The target is the At1g61320/AtMIF1 LRR domain-containing protein from Nyssaceae.

Target sequence: MPLRNVPRLSAVSFGGSYCEFLIQNFEQLSSYLSQLESLMLDFDYPNLVRYPNFPTLSNLRQLELKVYVHYGDSLFYCTSLIKASPLLYKFVLQLLWSENPLGRNRRIQKVKTHPYCCLKVVELIGFVGCATDIGLAKYLLKNASSLEKIIIKPLPRMDCMKLEKVTARERARQLRADLPPGAELVIL

Starting minibinder: MSKAQTFEKKVGDLAAKVIVEPDDSIKLIIYDSKSKDAELEIPLPEGYVIVIEKEGNKLTAEVKKK

Folding the sequences together gives this model.
Amino acid sequence: MPLRNVPRLSAVSFGGSYCEFLIQNFEQLSSYLSQLESLMLDFDYPNLVRYPNFPTLSNLRQLELKVYVHYGDSLFYCTSLIKASPLLYKFVLQLLWSENPLGRNRRIQKVKTHPYCCLKVVELIGFVGCATDIGLAKYLLKNASSLEKIIIKPLPRMDCMKLEKVTARERARQLRADLPPGAELVIL
Amino acid sequence: MSKAQTFEKKVGDLAAKVIVEPDDSIKLIIYDSKSKDAELEIPLPEGYVIVIEKEGNKLTAEVKKK
């Protein structure tokens, strides 16, 4: 119903406080889900506590999320949105990290596997290499059998929280062992 | 051919940018920081207009020809 009469609408980007409402009430996007090829969600508010079931985004080829993350938070809600997008070609995740030490708690959850047959390109921006982001990266590398490229843009050293002596760039190099055949690891 | 054309407008806390690609596909970028009710009308090429309306917690967009 909403946006249904926007012919050739192929891409939508939402930013601001409305993004959390849209995720909680995903039906607001339902009127144009069949034609959307690109979606970008720029969250200005953290704590997406609940992971809703998403309707199928049957033509979505590019998904970009910009999220505010505390250390220890799970990013596996992204897998639900990627799973809803069977033709997804490119996934981009921009991470905005909190310095709050309370994020040191580790709430590791095993996630059921799902094949992402069309996913070719993954880009992680603001990568740190903690359990939260590296866990998502390893999951995607394991389940995206047709992946061609994973691009890591590490968080700059001066802004990296106290991650031992090993830099985010060095932690990203460890993903090389998890690459599917034919895939390339690019560290910017 | 032509390059992508960008049209944008803001009313209060509701902002929208519309990009019309050379193949006539439309990209819509919406930023809403807490507007209540608002309406944007953005002229497009060839006599079209896109109307973006926020009514409470519902956002709609419609392309019309003038």
């Amino acid at each position: 119903m909403p946006l249904r009469n926007v012919p050739r609408l192929s891409a939508v980007s939402f930013g601001g406080s409305y993004c959390e409402f849209l995720i909680q009430n995903f039906e607001q996007l339902s009127s144009y889900l069949s034609q959307l090829e690109s979606l970008m969600l720029d969250f200005d508010y953290p704590n997406l506590v609940r992971y809703p079931n998403f309707p199928t985004l049957s033509n979505l080829r590019q998904l970009e999320l910009k999220v505010y993350v505390h250390y220890g938070d799970s990013l596996f809600y992204c897998t639900s949105l990627i799973k809803a997008s069977p033709l997804l070609y490119k996934f981009v995740l921009q991470l905005l990290w909190s310095e709050n030490p309370l994020g040191r708690n580790r709430r590791i959850q095993k996630v059921k596997t799902h094949p992402y047959c069309c996913l070719k390109v993954v880009e992680l921006i603001g990568f740190v290499g903690c359990a939260t982001d590296i866990g998502l990266a390893k999951y995607l590398l394991k389940n995206a059998s047709s992946l061609e490229k994973i691009i890591i843009k590490p968080l700059p050293r001066m802004d990296c929280m106290k991650l031992e002596k090993v830099t985010a760039r060095e932690r990203a190099r460890q993903l090389r062992a998890d690459l599917p055949p034919g895939a390339e690891l690019v560290i910017l | 051919m032509s390059k992508a054309q960008t049209f944008e407008k803001k009313v209060g806390d509701l902002a929208a940018k519309v990009i019309v690609e050379p193949d006539d596909s439309i990209k819509l970028i919406i930023y809403d920081s807490k507007s209540k009710d608002a309406e944007l009308e953005i002229p497009l090429p060839e006599g079209y207009v896109i109307v973006i309306e926020k009514e409470g917690n519902k956002l709609t967009a419609e392309v019309k020809k003038k």

All structures and binding outcomes here were computed by a model, and none was measured.

The first step, D32S, was predicted to strengthen binding and became the incumbent. The starting binder had no reliable placement on the target. Now its Ser32, in strand 3, made backbone-to-backbone hydrogen bonds with target Gly15, Ser17 and Tyr18 and rested against Tyr18. A small, neutral side chain probably suited this close approach better than a charged one.

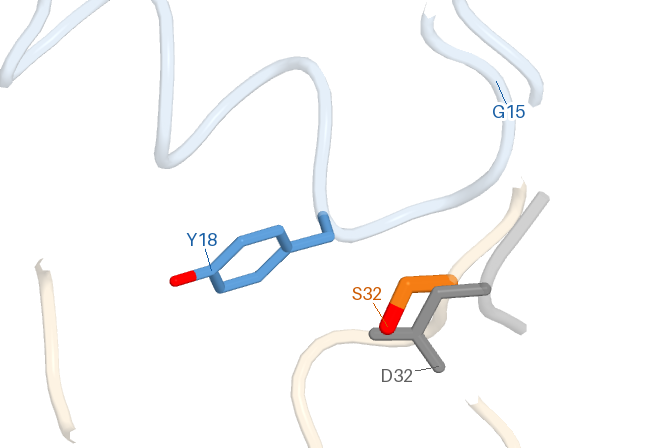
D32S near target Gly15 and Tyr18, with the old side chain gray, the new one orange and target residues blue. Each close-up shows one of several predicted models, with close polar atoms joined by dashes; the text follows the consensus of the predictions, so the two can differ.

Next came L28G+K34L, predicted to weaken binding greatly. Binder Leu28 had lain against target Leu9 and paired its backbone with Ala11 and Ser13, while binder Lys34 had hydrogen-bonded to target Ser17. The variant no longer docked convincingly. Glycine may have loosened the strand, but either replacement could have been responsible.

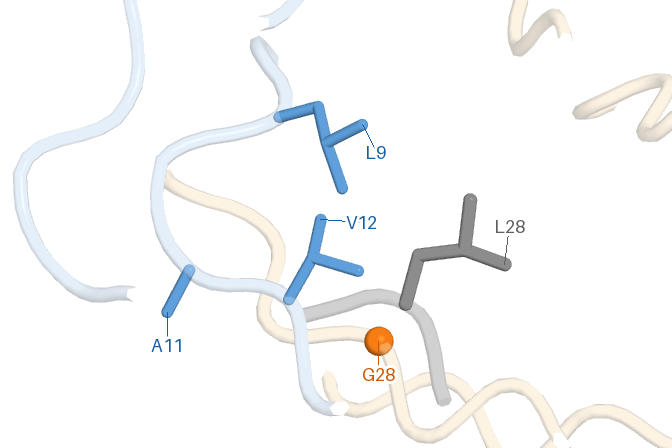
L28G beside target Leu9, Ala11 and Val12.

S25W was predicted to diminish binding sharply. Binder Ser25 had only grazed target Arg8 and Ser10, yet with tryptophan the complex became uncertain. Perhaps the large ring had no room beside the paired strands.

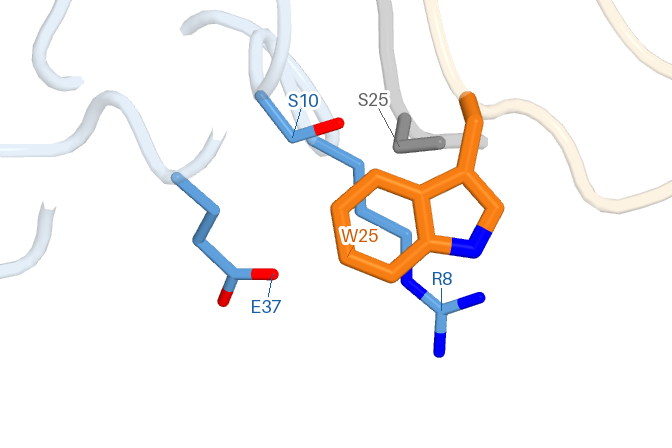
S25W with target Arg8, Ser10 and Glu37.

With E46K, the prediction was much weaker binding. Glu46, in a binder loop, had formed a salt bridge with target Arg4, and the variant found no dependable position. Placing a positive charge by that arginine plausibly turned attraction into repulsion.

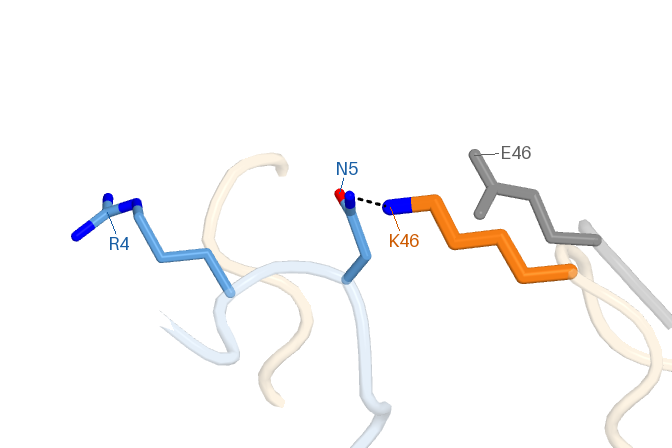
E46K near target Arg4 and Asn5.

L28P was predicted to weaken binding severely. Binder Leu28's packing on target Leu9 and pairing with Ala11 and Ser13 gave way to an unresolved interface. Proline lacks a backbone amide hydrogen and fits poorly within a strand, so it probably disrupted the pairing.

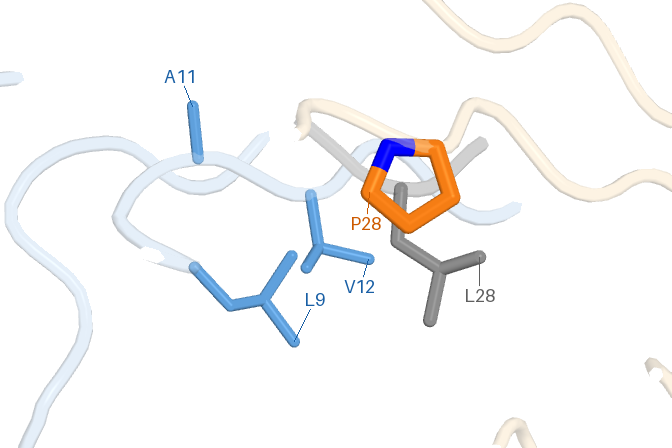
L28P beside target Leu9, Ala11 and Val12.

Y31S+S32D greatly diminished predicted binding. Binder Tyr31 had covered target Gly15 and Gly16, next to the backbone bonds of binder Ser32, and the variant could not be placed with confidence. Restoring the original aspartate might have been enough to explain this, so the tyrosine's importance stayed open.

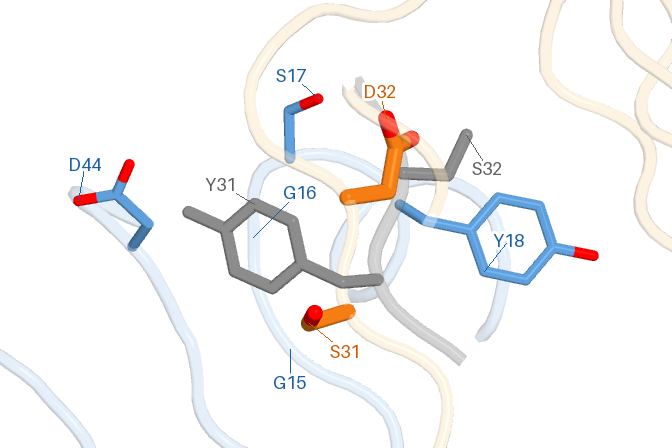
Y31S+S32D among target Gly15, Gly16, Ser17, Tyr18 and Asp44.

The step A61V was predicted to boost binding greatly, and it joined D32S in the incumbent. In binder strand 6, both alanine and valine touched target Tyr32, and a hydrogen bond from binder Asn57 to target Asn25 disappeared, so the contacts alone did not explain the gain. Valine, larger and better suited to strands, may have filled the space more fully.

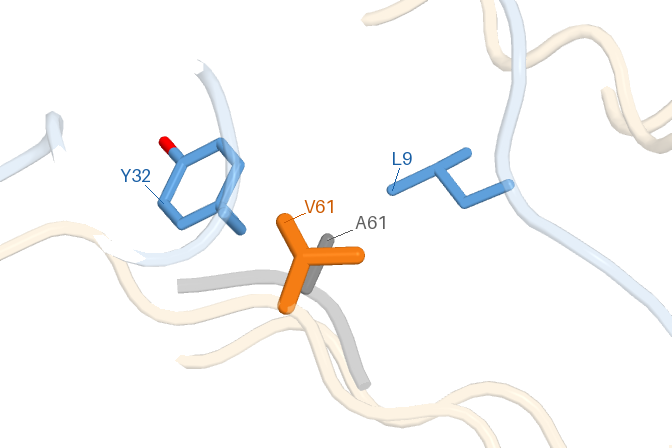
A61V with target Leu9 and Tyr32.

I26V was predicted to weaken binding and was set aside. Like isoleucine, binder Val26 lay against target Pro7, Arg8 and Leu9 and bonded to the backbone of Arg8, Ser10 and Ala11. With contacts unchanged, the smaller hydrophobic surface was only a possible explanation.

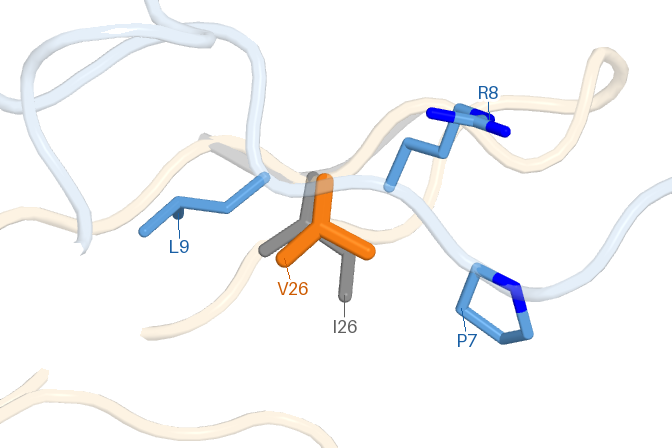
I26V against target Pro7, Arg8 and Leu9.

For K54E, predicted binding weakened steeply. Lys54, in binder strand 5, had leaned on target Tyr18, and glutamate left no trustworthy docking. Lysine's long, positively tipped side chain may have suited the aromatic ring better than a shorter, negative one.

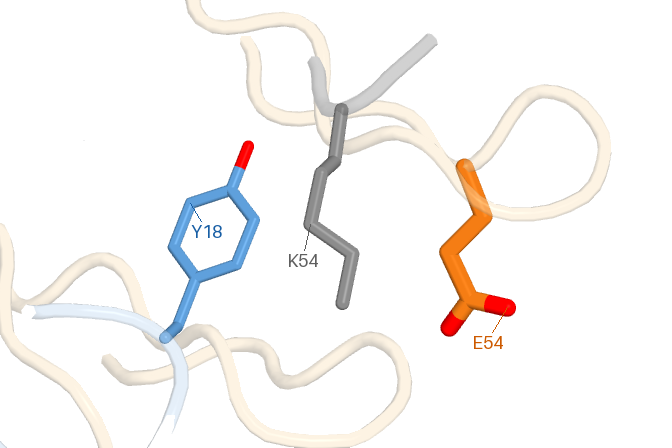
K54E near target Tyr18, with the variant overlaid on the earlier design's pose.

D24N+V63I was predicted to strengthen binding, and both replacements entered the incumbent. Binder Asn24 kept aspartate's backbone pairing with target Arg8, added a hydrogen bond to the Asn5 backbone and settled against Asn5 and Pro7. Binder Ile63 pressed on target Pro7, which valine had hardly reached, and binder Asn57 regained its bond to target Asn25. The new amide donor and the longer hydrophobic side chain could each have helped.

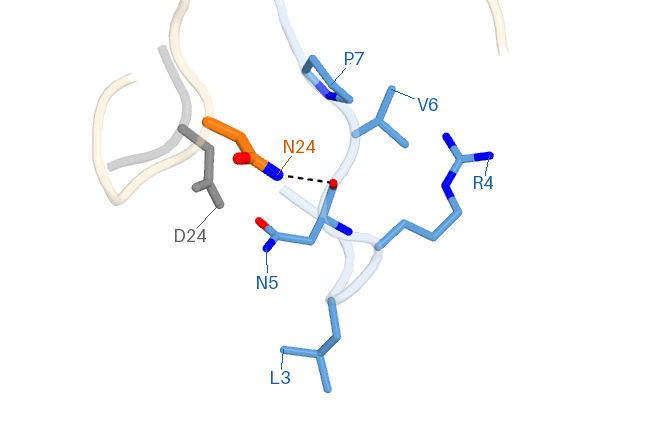
D24N alongside target Leu3, Arg4, Asn5, Val6 and Pro7.

S33P was predicted to diminish binding greatly. Serine and proline alike merely brushed target Ser17 and Tyr18, but other contacts vanished: binder Ser32's backbone bond to target Ser17, binder Lys34's salt bridge with target Glu20, and binder Gly56's bond to target Tyr18. Proline's rigidity probably reshaped the loop and displaced its neighbors.

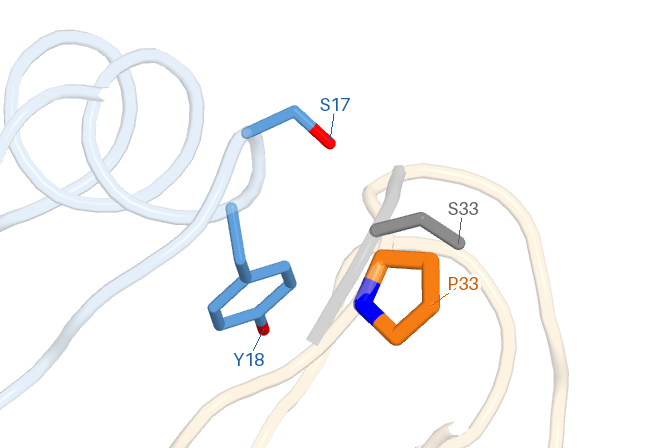
S33P next to target Ser17 and Tyr18.

Together, N24Q+S25D+S32A+I63R weakened predicted binding. Binder Gln24 lost asparagine's hydrogen bonds and only skimmed target Arg8, while binder Ile26 lost its packing on target Pro7 and Arg8 and a bond to Ser10. Binder Ala32 and Arg63 kept their predecessors' contacts. There were additions too: binder Asp25 formed a salt bridge with target Arg8, and binder Tyr31 and Asn57 reached target Asp42 and Tyr18, respectively. Loosening at the start of strand 3 may have outweighed these, though no single replacement could be blamed.

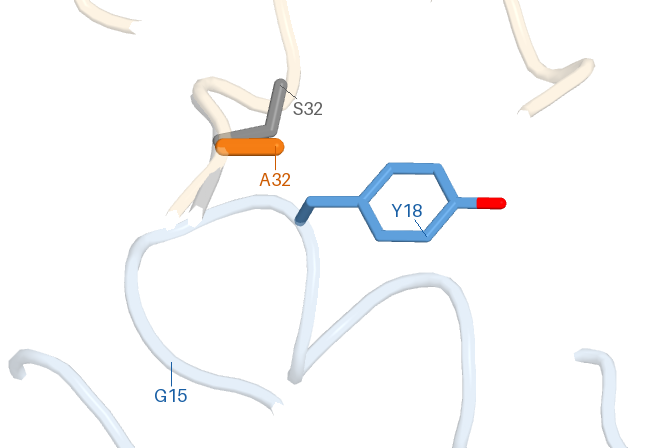
S32A with target Gly15 and Tyr18.

Y31L+N57D was predicted to weaken binding by a wide margin. Binder Leu31 touched target Gly15 but no longer Gly16. Binder Asp57 stayed on target Phe21 but lost both packing and hydrogen bonding with Asn25, and binder Lys34 let go of target Ser17 and Glu20. Losing the flat ring, adding a charge beside a hydrophobic patch, or both may have unsettled this region.

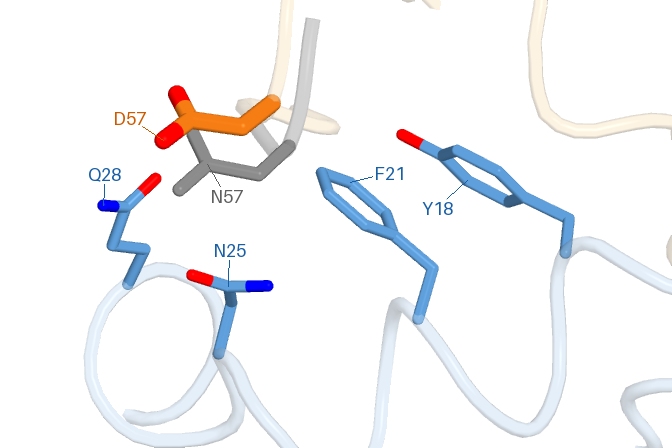
N57D among target Tyr18, Phe21, Asn25 and Gln28.

The combination I26V+K36S+E39T+N57F was predicted to boost binding, and all four were carried forward. Binder Val26 kept isoleucine's contacts, and positions 36 and 39 had no lasting target contact before or after. Binder Phe57 still lay on target Phe21 and Asn25, trading the Asn25 hydrogen bond for a backbone bond to Tyr18, while binder Tyr31 gained a hydrogen bond to target Asp44. Since I26V alone had been unfavorable, aromatic packing on the target helix was a plausible source of the gain, but it was never isolated.

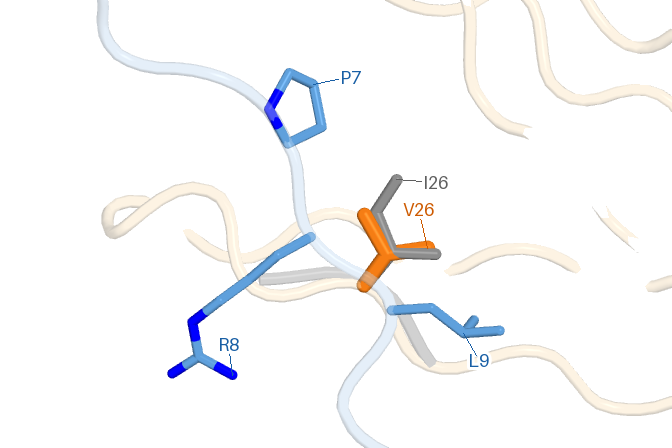
I26V beside target Pro7, Arg8 and Leu9.

The reversion V61A diminished predicted binding. In this incumbent, binder Val61 touched both target Leu9 and Tyr32, whereas alanine reached only Tyr32. Binder Leu59 also left target Leu22, and binder Tyr31 lost its bond to target Asp44. This supported the idea that valine's bulk helped fill a hydrophobic patch.

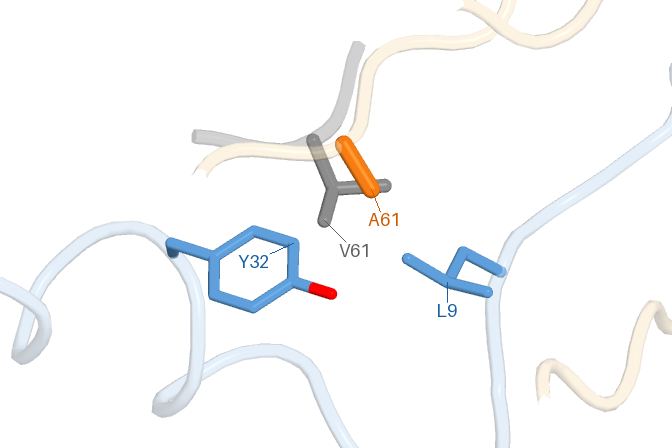
V61A with target Leu9 and Tyr32.

S32A+K34E was predicted to weaken binding. Binder Ala32 preserved serine's contacts, but binder Glu34 kept only target Phe21, losing Ser17 and the Glu20 salt bridge. Backbone bonds to target Tyr18 shifted from binder Gly56 and Lys58 to Leu59, and binder Tyr31 lost its bond to target Asp44. Repulsion between the glutamates seemed the likelier cause, although alanine could not be cleared.

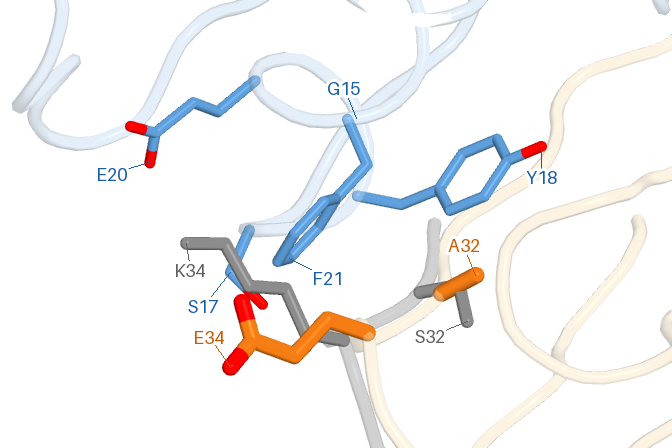
S32A+K34E near target Gly15, Ser17, Tyr18, Glu20 and Phe21.

With N24P, predicted binding diminished. Binder Pro24 retained the packing on target Asn5 and Pro7 and the backbone pairing with Arg8, but lost the hydrogen bond to the Asn5 backbone. Proline has no donor to offer, which probably accounted for the cost.

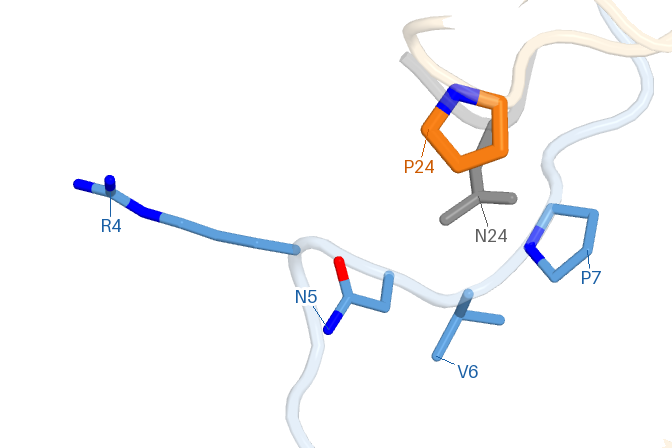
N24P alongside target Arg4, Asn5, Val6 and Pro7.

I30V left predicted binding essentially unchanged, and the incumbent kept its isoleucine. Both binder residues paired with the backbone of target Ser13 and Gly15 and sat against Phe14, suggesting that either branched side chain was sufficient.

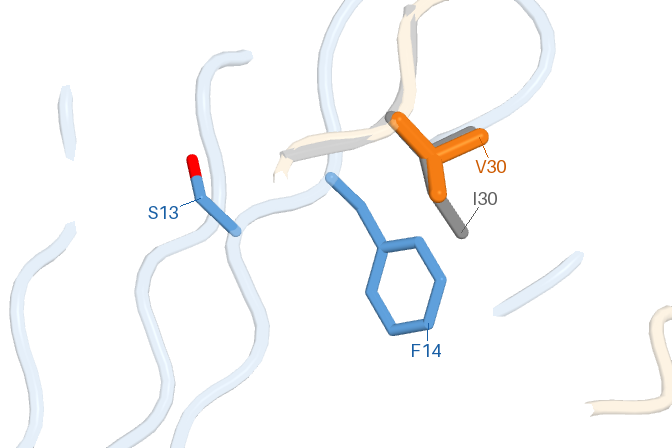
I30V with target Ser13 and Phe14.

The best design overall carried D24N+I26V+D32S+K36S+E39T+N57F+A61V+V63I. It had a confidently modelled interface and was predicted to bind far more strongly than the start.

Final sequence: MSKAQTFEKKVGDLAAKVIVEPDNSVKLIIYSSKSSDATLEIPLPEGYVIVIEKEGFKLTVEIKKK

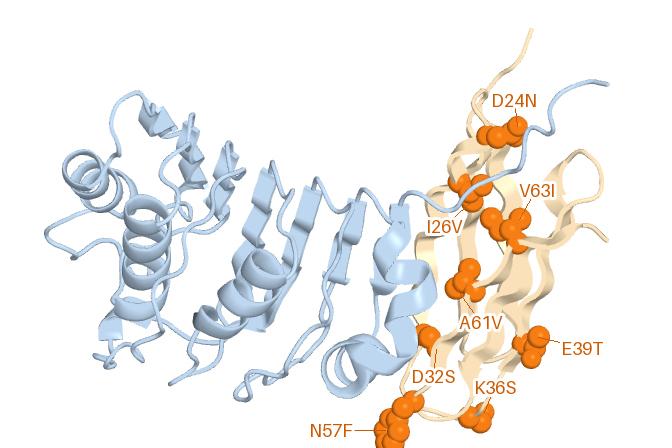
The whole final complex, with the target pale blue, the binder pale orange and side chains that differ from the start as orange spheres.

What the predictions favored was a binder strand paired, backbone to backbone, along the target from Arg8 to Tyr18. Binder positions 24, 26, 28, 30 and 32 carried that pairing. Position 24 did best with asparagine, able to donate a hydrogen bond, and position 32 with small, neutral serine. Between them, hydrophobic side chains met target Pro7, Leu9 and Phe14: leucine at 28, isoleucine or valine at 30, and at 26 isoleucine, which beat valine in the only direct comparison even though valine was carried forward.

Around that strand, the favored binder placed Leu59, Val61 and Ile63 on the target's hydrophobic surface, with the clearest evidence for valine over alanine at 61. It also set Phe57 against target Phe21, Tyr31 over target Gly15 and Gly16, Lys54 on target Tyr18 and Lys34 by target Glu20.

The predictions argued against proline at binder positions 24, 28 or 33, tryptophan at 25, aspartate at 32, and charge reversal at 46 or 54. Glycine at 28, removal of Tyr31 or Lys34, and aspartate at 57 also looked worth avoiding, though these were seen only alongside other replacements.